The starting design is a nanobody that sits against strands and loops of an avidin family protein from an unclassified Mesorhizobium.

Target sequence: MSWLGTWRNQYGSVVEITGEEGGRISGTFRTALEDSAFFGMTVPLFGACHGDVIGFTCAAEGRVGAAAVSYTGILRNGKLEMLWHTVADAALSAEKEGAPARARKLPAWRAFGTSLDSFERVS

Starting nanobody: QLQLVESGGGLVQAGGSLRLSCTASGSADWMGWFRQGPGKEREFVAVINVLSGITYYVDSVKGRFTISRDNAKNTLYLQMNSLKSEDTAVYYCAAERQFSIIENFYWGKGTRVTVSS

The structures and binding effects here are a prediction model's educated guesses, not measurements. Residues are numbered sequentially along each chain, without an antibody scheme.

The binder's Trp30, Phe34, Phe44, Val47, Tyr56 and Phe105 gather around target Trp109, while its Glu96 forms a salt bridge with target Arg110. Binder Leu51 and Phe99 rest on the target's strands, and the backbone of binder Ile101 hydrogen-bonds to target Asp35 and Leu92.

Problem: What happens with Glu96→Asp and Phe99→His together?

Solution: Predicted binding is far weaker, and the nanobody cannot be placed reliably. The shorter Asp may struggle to reach target Arg110, while polar His may poorly replace Phe against target Thr86, Ala88 and residues 111–113. This round cannot separate the two effects.

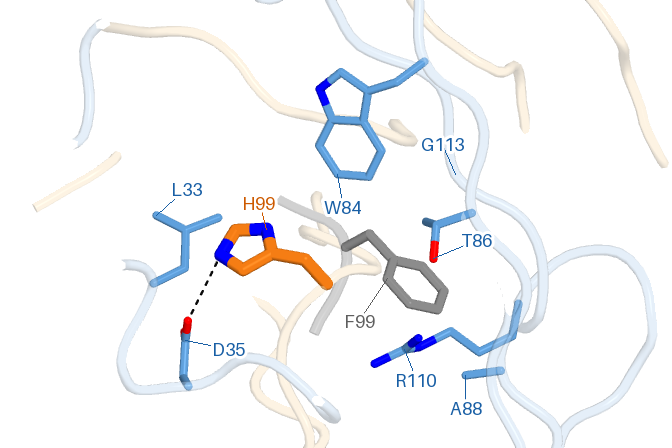
Phe99→His near target Thr86, Ala88 and Gly113, with the old side chain gray, the new one orange and target residues blue. These views use one predicted model apiece and draw its polar contacts as dashes; the text goes by what most predictions agree on, which may be fewer bonds.

Problem: How does Asp29→Leu fare?

Solution: It is predicted to impair binding. Asp skims target Phe112, Gly113 and Thr114, whereas Leu grazes only Thr114. Binder Ile101 gains some packing, but the new hydrophobic side chain seems to find little to bury itself against.

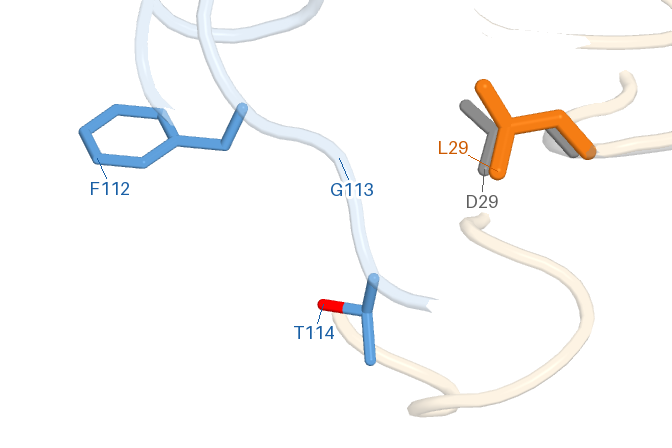
Asp29→Leu beside target Phe112, Gly113 and Thr114.

Problem: What does the charge reversal Glu103→Arg do?

Solution: It is predicted to destabilize the complex severely. Glu lies against target Ser93 and shares a backbone hydrogen bond with target Leu92. Arg might be repelled by the nearby target Arg110, though there is no trustworthy structure to check this against.

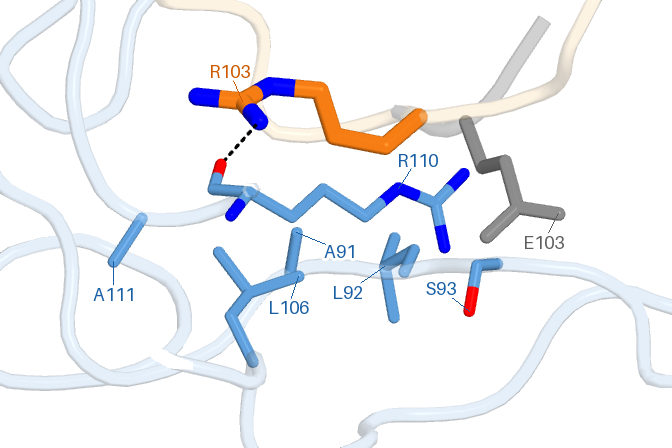
Glu103→Arg near target Leu92, Ser93 and Arg110.

Problem: What comes of Phe99→Val?

Solution: Predicted binding is weaker. The ring covers target Thr86, Ala88, Ala111, Phe112 and Gly113, but Val only brushes Arg110 and Phe112, apparently too small for this patch. Binder Gln98 also loses its hydrogen bond to target Asp35, and a new salt bridge from binder Glu103 to target Arg110 does not make up the difference.

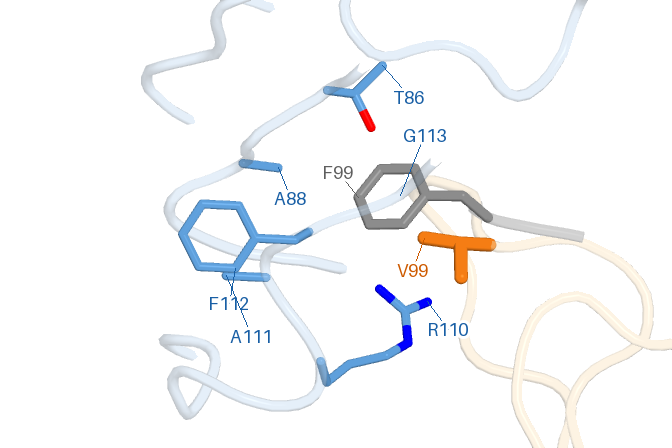
Phe99→Val among target Thr86, Ala88 and Phe112.

Problem: How does the design respond to Ile101→Val?

Solution: Predicted binding is stronger, and this becomes the working design. Val keeps the backbone bonds to target Asp35 and Leu92 and the packing against Ala37 and Val64, while adding Ser36, Arg63 and Ala91. Binder Ile102 now reaches target Asp35 too. Removing one carbon may let the loop settle more snugly.

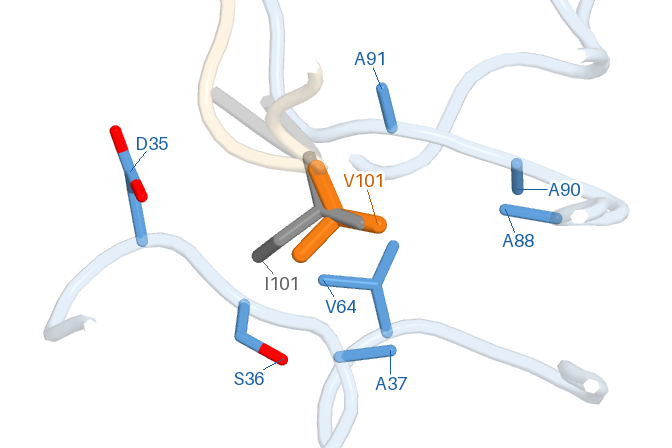
Ile101→Val among target Ser36, Ala37, Val64 and Ala91.

Problem: What is the effect of Asp29→Phe?

Solution: Predicted binding is about the same, so Asp stays. Where Asp just skirts target Gly113 and Thr114, Phe lies against both, plus Trp84 and Ser115. The contacts do not explain why this extra packing brings no gain.

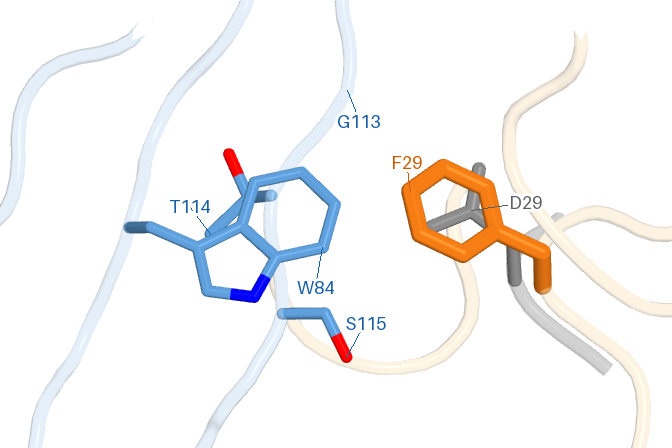
Asp29→Phe beside target Trp84, Gly113, Thr114 and Ser115.

Problem: What about pairing Trp30→Arg with Ser52→Asp?

Solution: The pair is predicted to impair binding. Arg trades aromatic packing on target Trp109 for hydrogen bonds to the backbone of Trp109, Arg110 and Phe112. Asp turns a faint contact with target Thr114 into a hydrogen bond. Meanwhile, binder Phe99 shifts from target Ala88, Ala111 and Phe112 toward Thr114. Charged groups pay a price for shedding water, which the new bonds may not repay.

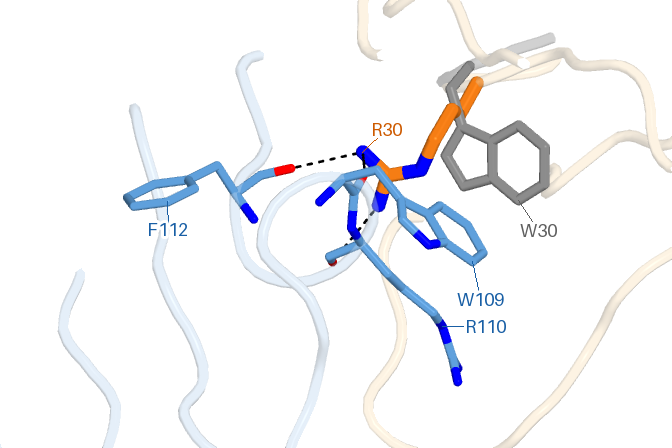
Trp30→Arg beside target Trp109, Arg110 and Phe112.

Problem: How do Ser52→Gly and Phe105→Ile fare together?

Solution: They are predicted to destabilize the complex. Gly gives up a light touch on target Thr114. Phe packs against target Trp109 and Arg110, whereas Ile hardly reaches Arg110, which gains a salt bridge with binder Glu103. The missing ring is a plausible cause, but glycine's flexibility could also contribute.

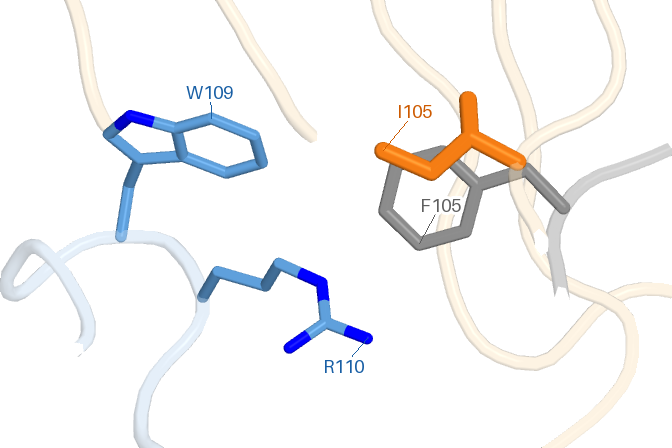
Phe105→Ile beside target Trp109 and Arg110.

Problem: What does Trp30→Arg do alone?

Solution: Predicted binding is essentially unchanged, and Trp stays. Arg again bonds to the target backbone, perhaps offsetting the lost ring, the shift of binder Phe99 and its own closeness to the positive target Arg110. This points to Ser52→Asp as the liability in the earlier pair, at least alongside Arg30.

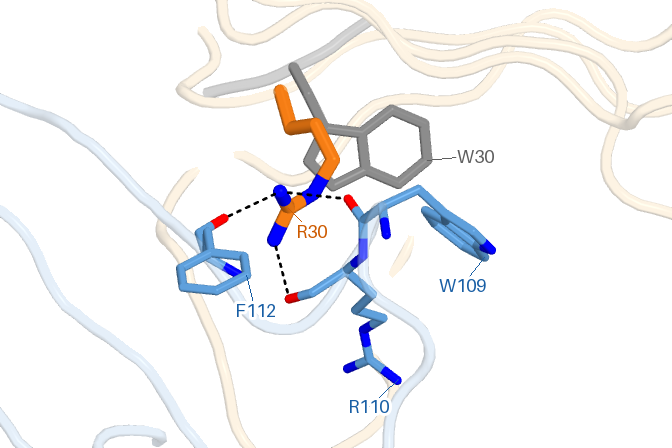
Trp30→Arg with target Trp109, Arg110 and Phe112.

Problem: What follows from Asn49→Gln plus Leu51→Phe?

Solution: The pair is predicted to improve binding, and both join the working design. Gln exchanges a slight contact with target Thr114 for slight ones with Trp109 and Phe112. Phe meets the same target residues as Leu: Leu83, Thr114, Ser115 and Leu116. A broad ring may cover these strands more fully, but neither mutation can be credited separately.

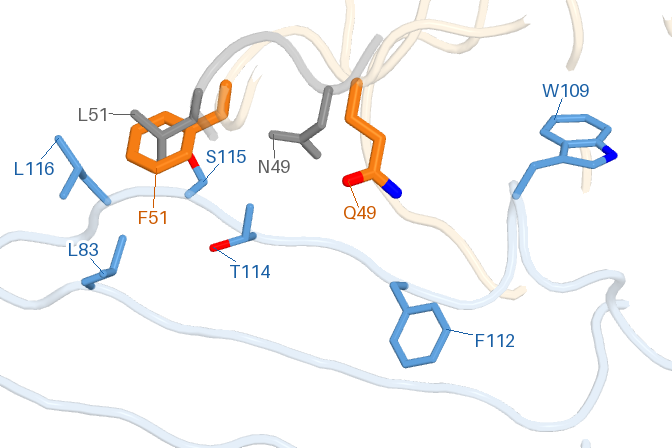
Leu51→Phe and Asn49→Gln near target Leu83, Trp109, Phe112, Thr114 and Leu116.

Problem: How does Glu96→Thr turn out?

Solution: Predicted binding is much weaker, with no dependable arrangement of the two proteins. Short, neutral Thr cannot reproduce the salt bridge to target Arg110, which suggests that this charge pair anchors the interface.

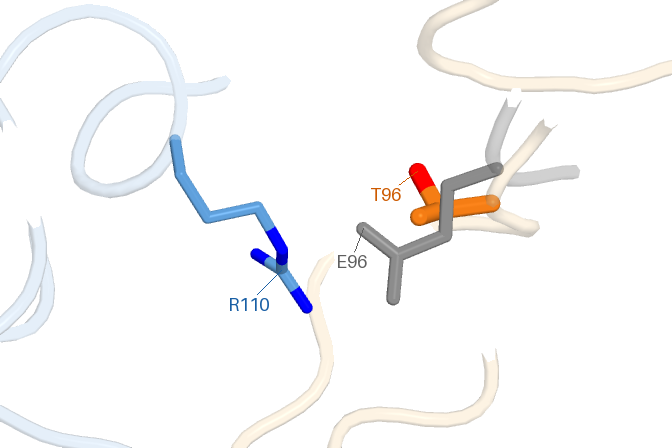
Glu96→Thr near target Arg110.

Problem: What happens with Ser52→Thr?

Solution: Predicted binding holds level, so Ser remains. The extra methyl group turns a glancing contact with target Thr114 into packing, apparently too small an addition to matter.

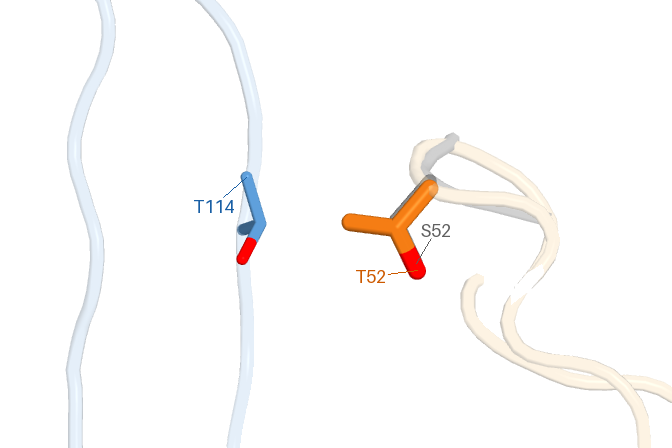
Ser52→Thr beside target Thr114.

Problem: What does Asp29→Phe do in the current working design?

Solution: This time it is predicted to stabilize the complex, and it is kept. Asp only grazes target Thr114, while Phe rests on Trp84 and Gly113, a surface suited to a flat, nonpolar ring. Binder Ile102 also gains contact with target Leu92. Gln49 and Phe51 have entered the binder since the earlier attempt and presumably make the difference, though the contacts do not show how.

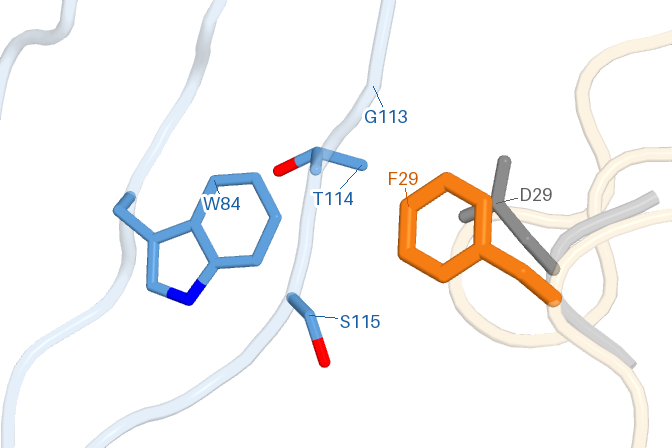
Asp29→Phe near target Trp84 and Gly113.

Problem: How does Ser52→Asn fare?

Solution: There is no appreciable change in predicted binding, and Ser is retained. Both side chains scarcely reach target Thr114, so the amide seems to find no useful partner.

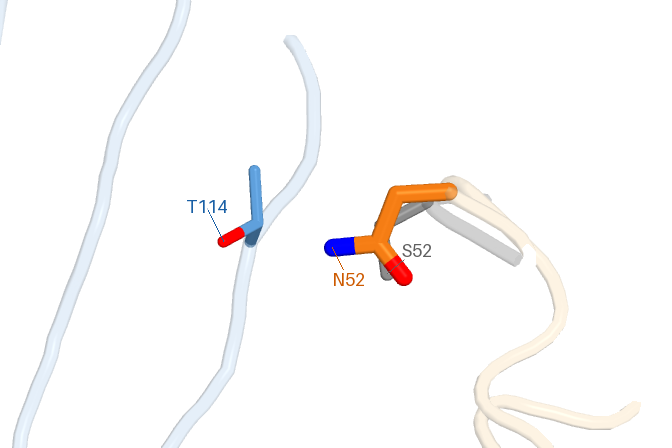
Ser52→Asn beside target Thr114.

Problem: What is the effect of Val101→Gly?

Solution: It is predicted to impair binding greatly. The backbone bonds to target Asp35 and Leu92 survive, but packing against Ala37, Arg63, Val64 and Ala91 disappears, and binder Ile102 loses target Asp35. Gly probably leaves a hollow and loosens the loop.

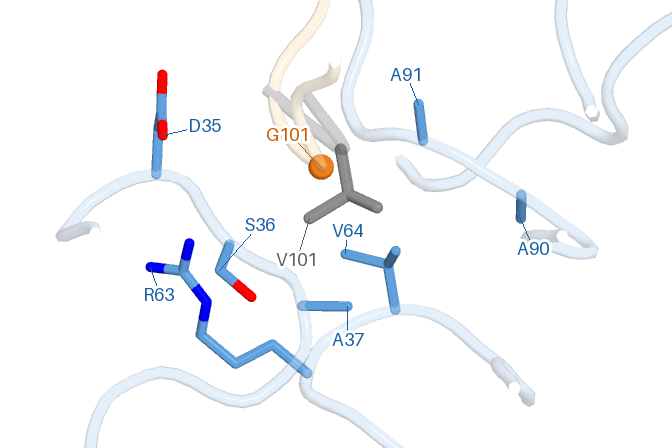
Val101→Gly among target Ala37, Arg63, Val64 and Ala91.

Problem: What comes of combining Phe51→Met and Phe99→Met?

Solution: Predicted binding is weaker. Met51 loses target Leu83, and Met99 retains only target Thr86 and Phe112. Flexible chains seem to cover these strands less well than rings, although each mutation's share is unknown.

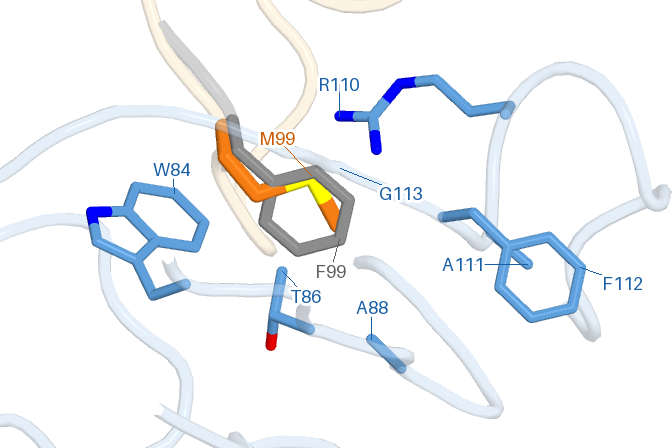
Phe99→Met among target Thr86, Ala88, Ala111 and Phe112.

Problem: And Phe51→Ile with Ser100→Ala?

Solution: Together they are predicted to destabilize the complex. Of the ring's target partners, Ile keeps only Ser115. Ala preserves the backbone bond to target Arg110 but lacks the hydroxyl that bonds to target Asp35, and binder Gln98 loses its bond to Asp35 as well. Either mutation could be responsible.

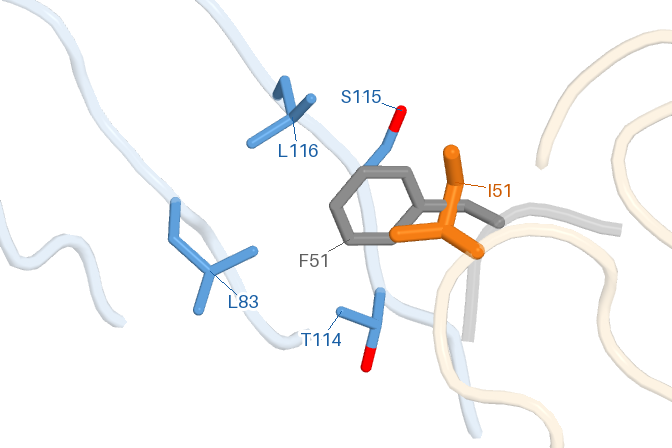
Phe51→Ile beside target Leu83, Thr114, Ser115 and Leu116.

Problem: How does the design respond to Val101→Tyr?

Solution: Predicted binding weakens. Tyr keeps the backbone bonds and adds a hydrogen bond to target Arg63, but loses contact with target Ala37 and Ala91. The ring is probably too bulky for the recess that Val occupies.

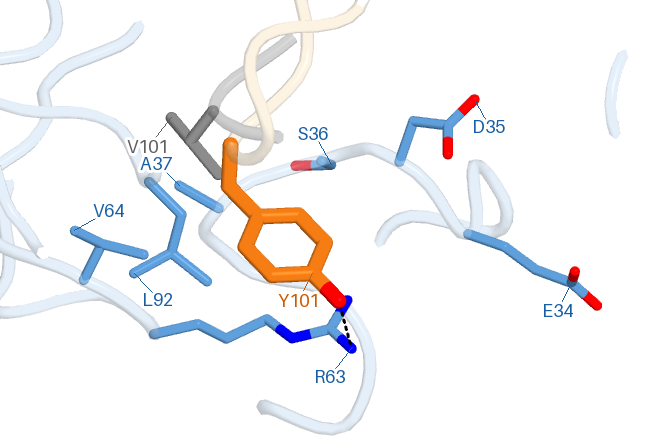
Val101→Tyr near target Asp35, Arg63, Val64 and Leu92.

Problem: What does Glu96→Trp do?

Solution: It is predicted to impair binding sharply. Trp still lies against target Arg110, but the salt bridge is gone. Contact alone appears to be no substitute for the negative charge.

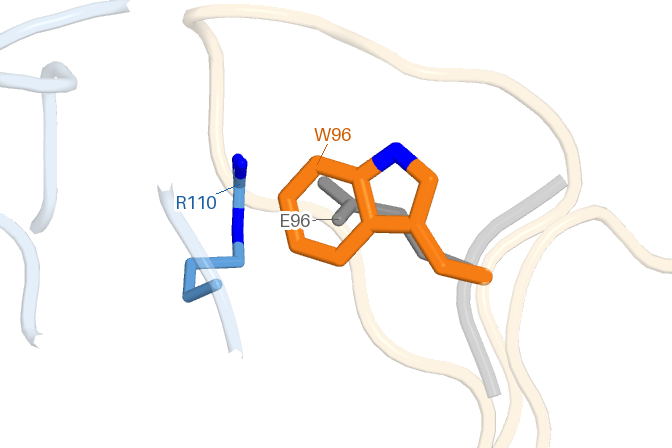
Glu96→Trp beside target Arg110.

The best design carries Asp29→Phe, Asn49→Gln, Leu51→Phe and Ile101→Val. Its predicted binding is far stronger than at the start, and its interface is modelled with confidence.

Final nanobody: QLQLVESGGGLVQAGGSLRLSCTASGSAFWMGWFRQGPGKEREFVAVIQVFSGITYYVDSVKGRFTISRDNAKNTLYLQMNSLKSEDTAVYYCAAERQFSVIENFYWGKGTRVTVSS

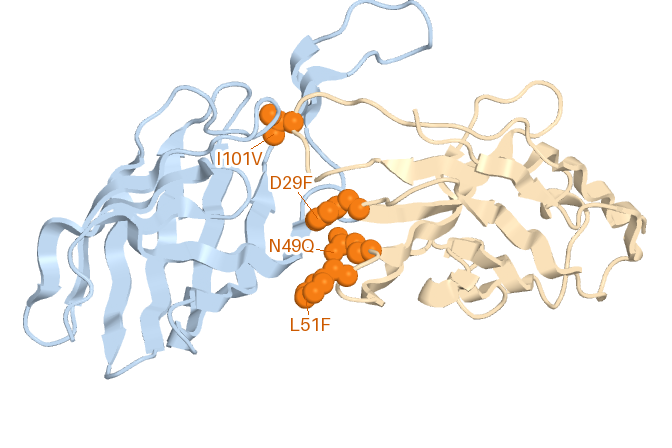
The final complex, with the target pale blue, the binder pale orange and the side chains that differ from the start as orange spheres.

Against this target, the predictions favor a binder with Glu96 paired to target Arg110, Phe99 spread across the patch around target Ala88 and Phe112, and a largely aromatic cradle for target Trp109. Binder position 101 needs a compact hydrophobic side chain: Val does better than Ile, while Tyr seems too large and Gly far too small.

The favored design also lays Phe51 on the target's strands, with Gln49 bonding to the backbone of target Phe112. In that setting, binder Phe29 helps against target Trp84. Binder Gln98 and Ser100 supply hydrogen bonds to target Asp35. There is some freedom at binder position 52, which accepts Ser, Thr or Asn, and at 30, which tolerates Arg as a lone mutation.

The predictions argue against replacing the binder's Glu96, shrinking Phe99, or placing Arg at 103 or Leu at 29. Removing the rings at 51 or 105 and putting Asp at 52 also look unfavorable, though that evidence comes only from paired mutations.